# Designing a minibinder for an SIS domain-containing protein from Alphaproteobacteria

Target sequence: MSLSKKLNNFIKKYESNFVSILKKIQKKDILNLCNQILDVKKKKSKIMIFGNGAGASIASHFANDLTNTSGIRAMSYDNTAQITCLSNDYLFQNWVKKIINFYANNNDLVILLSASGNSKNMINAAKFCKKKKINYFSITGFKKQNKLNLNSSNKIWINSLSYNYVEMSQLFILLSIVDFFNKNN

Starting binder sequence: VTKKEARELIKVLQPQADPLEAQVKAVMDLSSGDAMSENDKILEAIEDPLWAQLMAVQNMIDALEEVLAQ

Computed backbone of the complex, before any changes:
Amino acid sequence: MSLSKKLNNFIKKYESNFVSILKKIQKKDILNLCNQILDVKKKKSKIMIFGNGAGASIASHFANDLTNTSGIRAMSYDNTAQITCLSNDYLFQNWVKKIINFYANNNDLVILLSASGNSKNMINAAKFCKKKKINYFSITGFKKQNKLNLNSSNKIWINSLSYNYVEMSQLFILLSIVDFFNKNN
Amino acid sequence: VTKKEARELIKVLQPQADPLEAQVKAVMDLSSGDAMSENDKILEAIEDPLWAQLMAVQNMIDALEEVLAQ
Repeated sequence: MSLSKKLNNFIKKYESNFVSILKKIQKKDILNLCNQILDVKKKKSKIMIFGNGAGASIASHFANDLTNTSGIRAMSYDNTAQITCLSNDYLFQNWVKKIINFYANNNDLVILLSASGNSKNMINAAKFCKKKKINYFSITGFKKQNKLNLNSSNKIWINSLSYNYVEMSQLFILLSIVDFFNKNN
Repeated sequence: VTKKEARELIKVLQPQADPLEAQVKAVMDLSSGDAMSENDKILEAIEDPLWAQLMAVQNMIDALEEVLAQ
């Protein structure tokens, strides 16, 4: 089989798999996230969004895109100085929690992205938010039984064991919400 | 292992997962979210073994569910 045929067959299956994953996401959980973002808008508070690796890029772009198109303030707090300084001074597992401690105000929403749902820096952030009664929402994948899903009912779970399908689904959900608010304000 | 046997074993194992889940959640709820806290280090020493036990039970259930899916 030629490289061209192998690639075309792969992409066709990849598309089908991705669509199947998206269709299984519980729409009520997406609605729950939308309602919490609407509450942020009503109360003139802000969104703080965090992720690791590709999740950091997703968080950064979502924060920019939501703010630019809807006027809902969102920040990703992901510059190199913040990440490296806080990781060095307080451990990597604490850097997200430290940012939340420094910058979260009443009625802010924290969004935590973790493909596994078991990333220690996101779990610590979630535990801190719960202890301090800071509103937070998680978007996870892999196994449904993960620590972020256990910690709160404010969650979206993506049924895939693939980093790339989970991360693409996270971006799909978040940008769908941006477009929804832009067209239905 | 037959599908009937798998269903019977899941029926025995599932009730073991629920208390472990509740115990993990209870320990997590006491945490401050600070990995440098001495209290959180103690809580993690309790949480991690409970989580491992929960995952072991869930892995057994997952294997039996594979039988049912065939």

All structures and binding effects described here are computed predictions, not laboratory measurements.

## The binder's loop and second helix

The first mutant is E21Q/S32T/G33Y/E47Q. In the starting binder, Glu21 rests on target Leu150, Ser32 and Gly33 skim the surface around target Phe128, and Glu47 forms salt bridges with target Lys127 and Lys147. The combination is predicted to be strongly deleterious, with no reliable binding mode. Glutamine cannot keep the salt bridges, and tyrosine may crowd the loop.

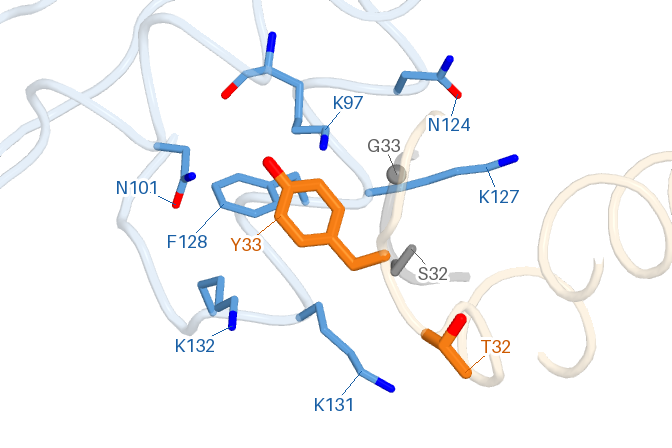
G33Y and S32T on the parent's pose near target Lys127 and Phe128, with old side chains gray, new ones orange and target residues blue. Dashes in these pictures mark polar contacts in a single prediction; the text follows the consensus of the predictions, so the two can differ.

E47W/W51T/N59D alters the second helix, where Glu47 pairs with the target lysines, Trp51 lies against target Asn146 and Lys147, and Asn59 hydrogen-bonds to target Lys143. Predicted affinity falls sharply. No dependable pose emerges, perhaps because a charge and a broad packing surface disappear together.

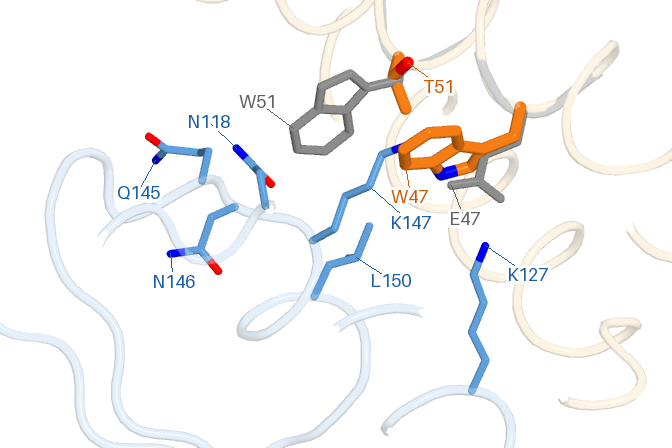
E47W and W51T on the parent's pose, beside target Lys127, Asn146 and Lys147.

In D34I/A35W/E44I/Q58S, the outgoing Asp34 hydrogen-bonds to target Asn94 and ion-pairs with target Lys97, while Ala35 meets that asparagine through its backbone. Binder Glu44 pairs with target Lys120, and binder Gln58 contacts target Gln145. This set is expected to reduce affinity greatly. The model cannot place it reliably, plausibly because isoleucine replaces neither acid's charge.

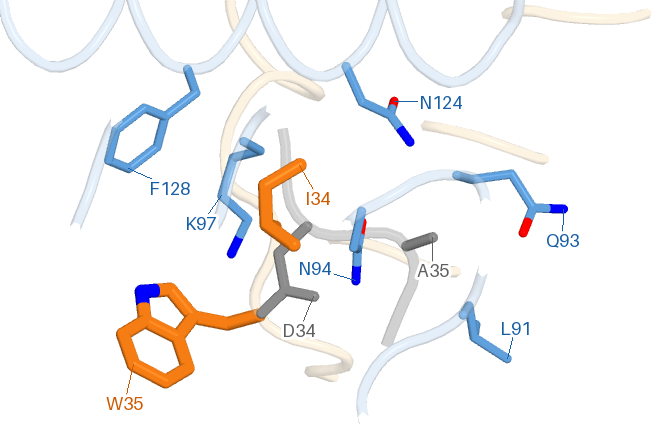
D34I and A35W on the parent's pose, near target Asn94 and Lys97.

E47V/N59A/D62N replaces the binder's Glu47 and both its partners for target Lys143: the hydrogen-bonding Asn59 and the salt-bridging Asp62. The predicted effect is severely deleterious, and placement becomes uncertain. Losing polar links at two separate sites is a likely cause.

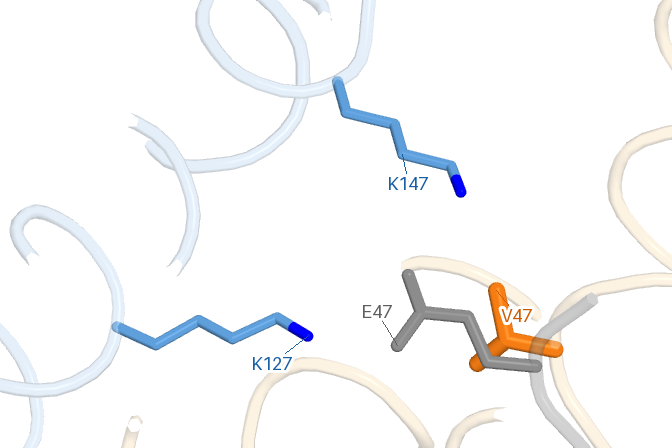
E47V with target Lys127 and Lys147.

## Around the target's Lys127 and Lys147

Next comes M28W/S31K/D34Y/W51T. Binder Met28 nestles against target Lys127, Lys147 and Asn151, and binder Ser31 also touches Lys127; Asp34 and Trp51 hold the contacts already described. A large loss of affinity is expected, with no trustworthy pose. Removing an acid and adding a lysine probably suits this positive surface poorly.

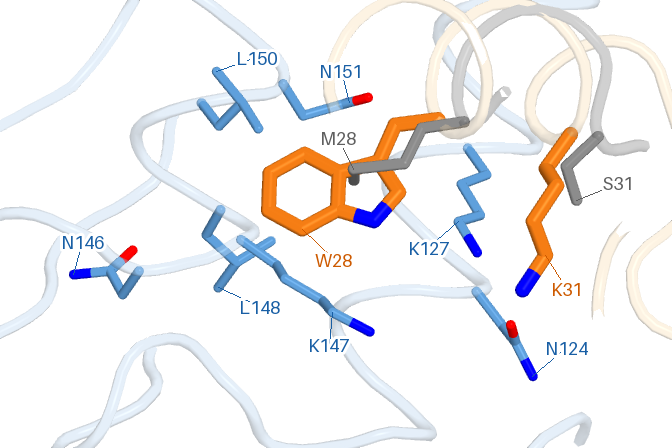
M28W and S31K on the parent's pose, near target Lys127, Lys147 and Asn151.

M28F/S32D/D34S/E47Y changes the binder's well-packed Met28, its peripheral Ser32 and two salt-bridging acids. It too is predicted to be strongly deleterious. The binder finds no clear position, suggesting that a new acid at 32 cannot compensate for the other changes.

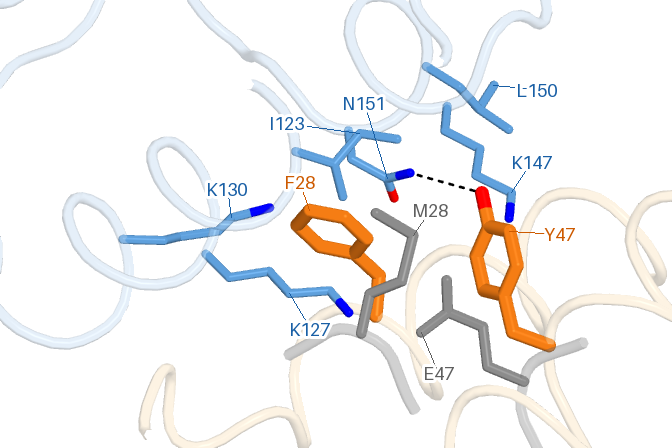
M28F and E47Y among target Lys127, Lys147 and Asn151.

G33A/D34R/D62E enlarges the binder's surface-skimming Gly33, reverses the charge facing target Lys97, and lengthens the acid facing target Lys143. Modelled affinity drops steeply, leaving no credible complex. Repulsion between arginine and lysine is a reasonable suspect, though alanine could also restrict the loop's backbone.

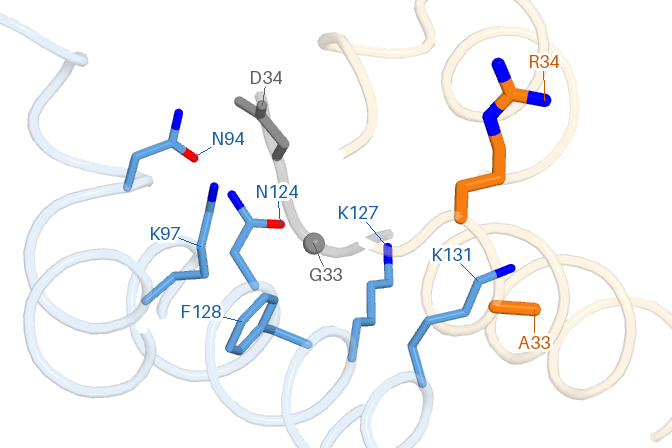
G33A and D34R on the parent's pose, near target Asn94, Lys97 and Phe128.

K25M/E47K replaces binder Lys25, which touches target Leu150 and sits near the like-charged target Lys130, along with the doubly paired Glu47. The pair is expected to reduce affinity greatly, and its pose is unresolved. Any relief from neutralizing position 25 is probably outweighed by placing a lysine between two others.

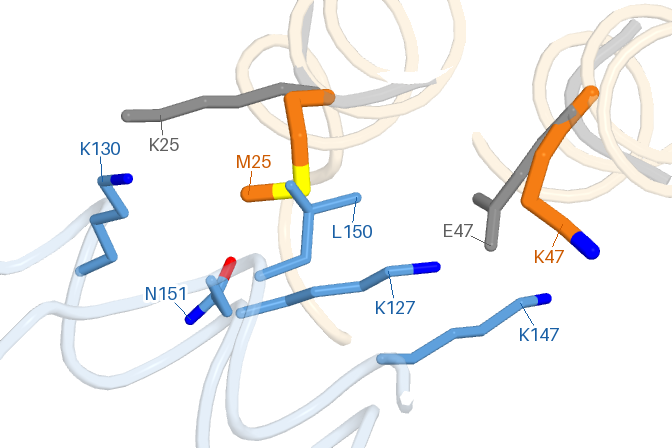
K25M and E47K on the parent's pose, with target Lys127, Lys130 and Lys147.

## The patch around the target's Gln145 and Leu150

E21I/W51Y exchanges the binder glutamate on target Leu150 and the binder tryptophan on target Asn146 and Lys147. This mutant is predicted to be beneficial and becomes the parent. Binder Tyr51 hydrogen-bonds to the target's Asn118 and Gln145 backbone, while packing against Asn118, Lys147 and Leu150. Binder Ile21 touches target Gln145, and binder Glu47 adds packing against target Lys147. Tyrosine's ring and hydroxyl seem well matched to this partly polar patch, although neither mutation is tested alone.

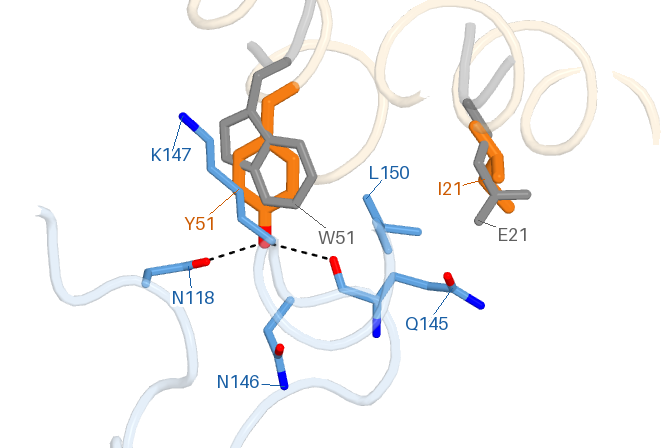
W51Y and E21I with target Asn118, Gln145, Lys147 and Leu150.

## The loop and its flanking residues

D29W/S32L removes the binder's salt bridge to target Lys130 and a serine that grazes target Lys127 and Phe128. The prediction is deleterious, though less so than the earlier losses. Trp29 now lies on target Lys130 and Leu32 on target Lys131. Nonpolar contact with lysine's carbon chain apparently does not repay the lost ion pair.

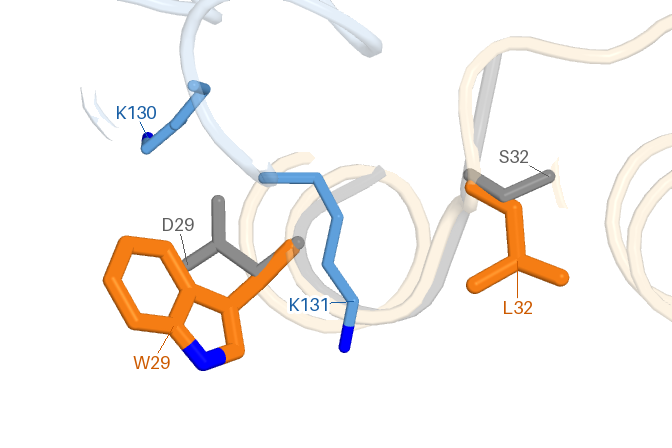
D29W and S32L against target Lys130 and Lys131.

G33F/D34T changes the binder's lightly touching glycine and the aspartate holding target Asn94 and Lys97. Affinity is expected to fall substantially. The binder shifts: Phe33 meets target Lys130 and Lys131, while Thr34 only brushes the latter. Despite new contacts from binder Ser31 and Ser32, Ala35 loses its bond to target Asn94, and Met28 leaves target Lys127. Added bulk and a missing charge may together unseat the loop.

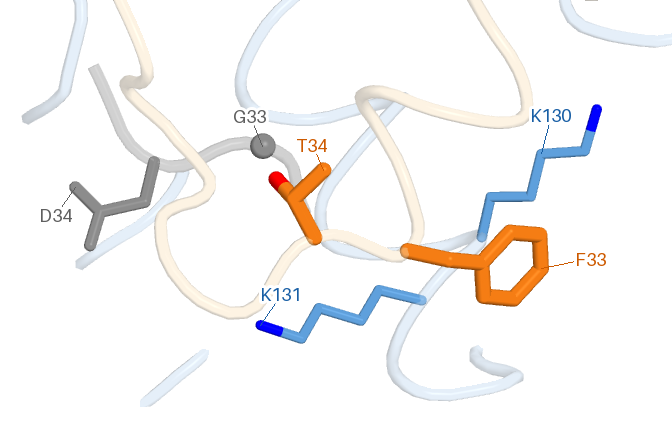
G33F and D34T near target Lys130 and Lys131, with the old binder overlaid on the new pose.

L30W/E44L/D48N replaces binder Leu30, in faint contact with target Lys131, and the acids paired with target Lys120 and Lys147. It is predicted to be highly deleterious. No convincing pose remains, consistent with both salt bridges being forfeited.

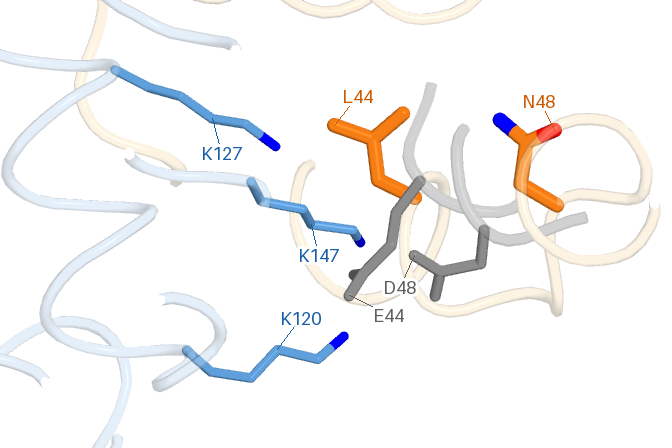
E44L and D48N on the parent's pose, with target Lys120, Lys127 and Lys147.

## Where both binder helices meet the target

I21E/E44D/A45S/L54F restores the binder's original Glu21 in place of the isoleucine on target Gln145, and shortens the acid paired with target Lys120. Binder Ala45 has no persistent contact, and Leu54 grazes target Gln145 and Leu150. The set is expected to enhance affinity and is carried forward.

Asp44 now pairs with both target Lys120 and Lys127, Glu21 returns to target Leu150, and Ser45 makes no steady contact. Binder Phe54 and Gln58 pack against target Gln145, while binder Val24 and Met55 each lose a contact. The extra salt bridge and broader aromatic surface could both contribute.

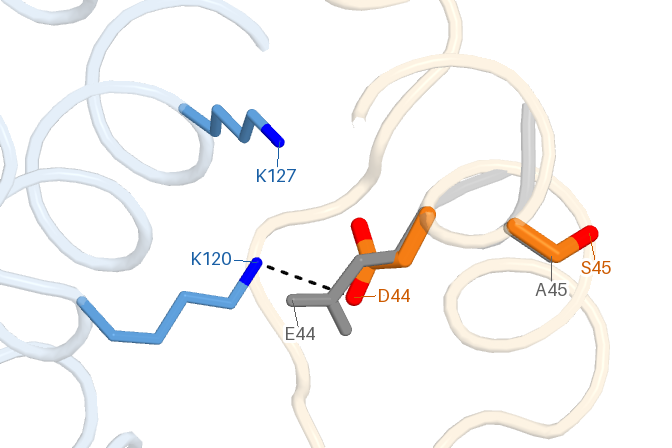
E44D and A45S with target Lys120 and Lys127.

K25L/G33T/F54T alters the binder's lysine on target Leu150, its loop glycine and its ring on target Gln145. A major reduction in affinity is predicted. Leu25 makes only glancing contact, and Thr54 nothing steady. Thr33 reaches target Lys97, Phe128, Lys131 and Lys132, but binder Asp34 loses its hydrogen bond and salt bridge, and binder Met36 leaves target Leu91. The loop seems to trade useful contacts for poorer ones.

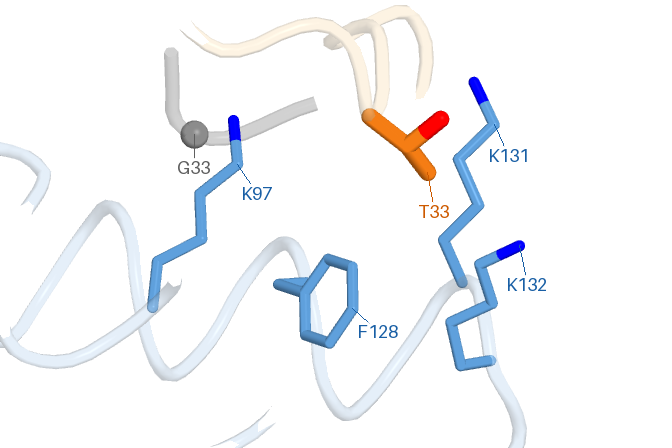
G33T near target Lys97, Phe128 and Lys131, with the old binder overlaid on the new pose.

## The rim and the target's Lys97

In L30K/S31G/M60K, the outgoing Leu30 grazes target Lys131, Ser31 packs against and hydrogen-bonds to target Lys127, and Met60 has no lasting contact. The mutant is predicted to be beneficial and becomes the parent. Lys30 and Gly31 scarcely touch the target, and Lys60 has no steady partner, so contacts do not explain the gain.

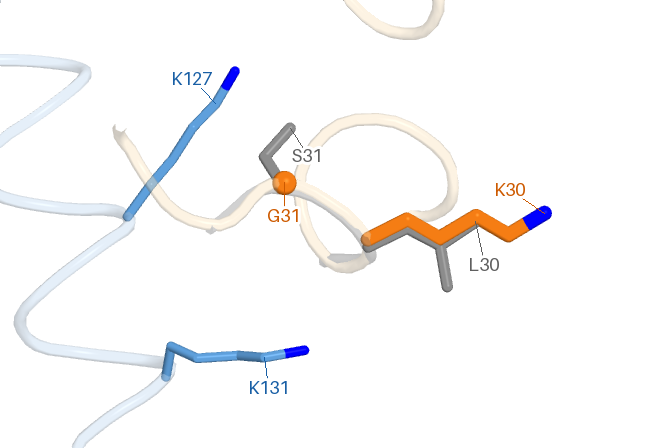
S31G and L30K near target Lys127 and Lys131.

K25I/D34K replaces the binder residue resting on target Leu150 and the acid gripping target Asn94 and Lys97. It is expected to reduce affinity drastically, with no reliable pose. A lysine facing the target's Lys97 probably turns attraction into repulsion.

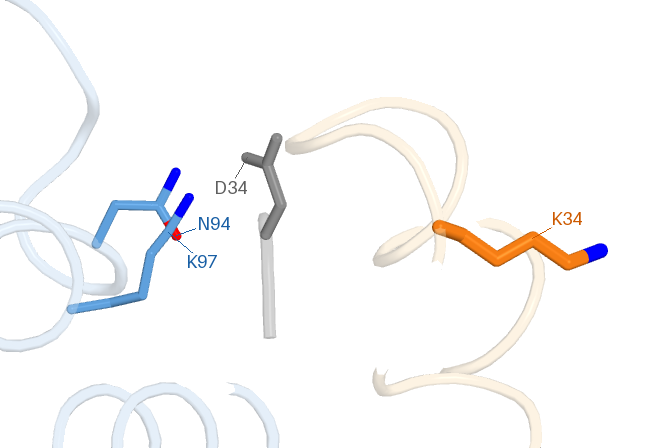
D34K on the parent's pose, with target Asn94 and Lys97.

## What this target wants

The best design is the L30K/S31G/M60K mutant, which also carries E44D/A45S/W51Y/L54F. It has a confidently modelled interface and is predicted to bind far better than the starting binder.

Final sequence: VTKKEARELIKVLQPQADPLEAQVKAVMDKGSGDAMSENDKILDSIEDPLYAQFMAVQNKIDALEEVLAQ

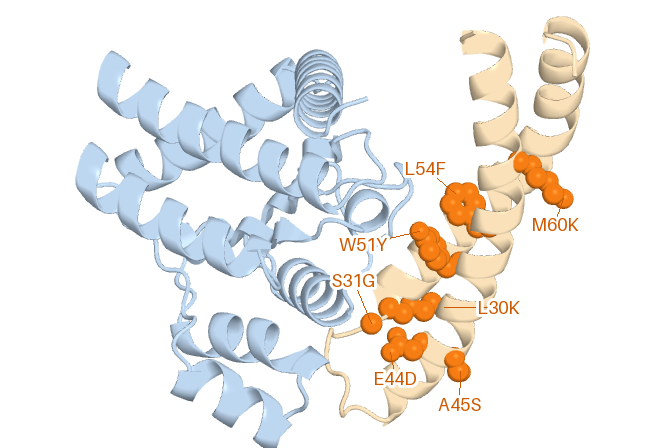
The final complex, with the target pale blue, the binder pale orange and side chains that differ from the start as orange spheres.

The predictions favor acids facing the target's lysines: binder Asp29 at Lys130, Asp34 at Lys97, Asp44 at Lys120 and Lys127, Glu47 at Lys127 and Lys147, and Asp48 at Lys147. Every mutant that removes one of these charges fares worse, although each carries other mutations too.

Around these pairs, the favored binder has flexible, nonpolar methionines at 28 and 36, a hydrogen-bonding tyrosine at 51, and an aromatic ring at 54 against target Gln145. Binder Glu21 and Lys25 cover target Leu150, and binder Asn59 supplies a hydrogen bond to target Lys143.

The predictions argue against neutralizing or reversing the five acids, or enlarging binder Gly33, even when a larger side chain makes new contacts.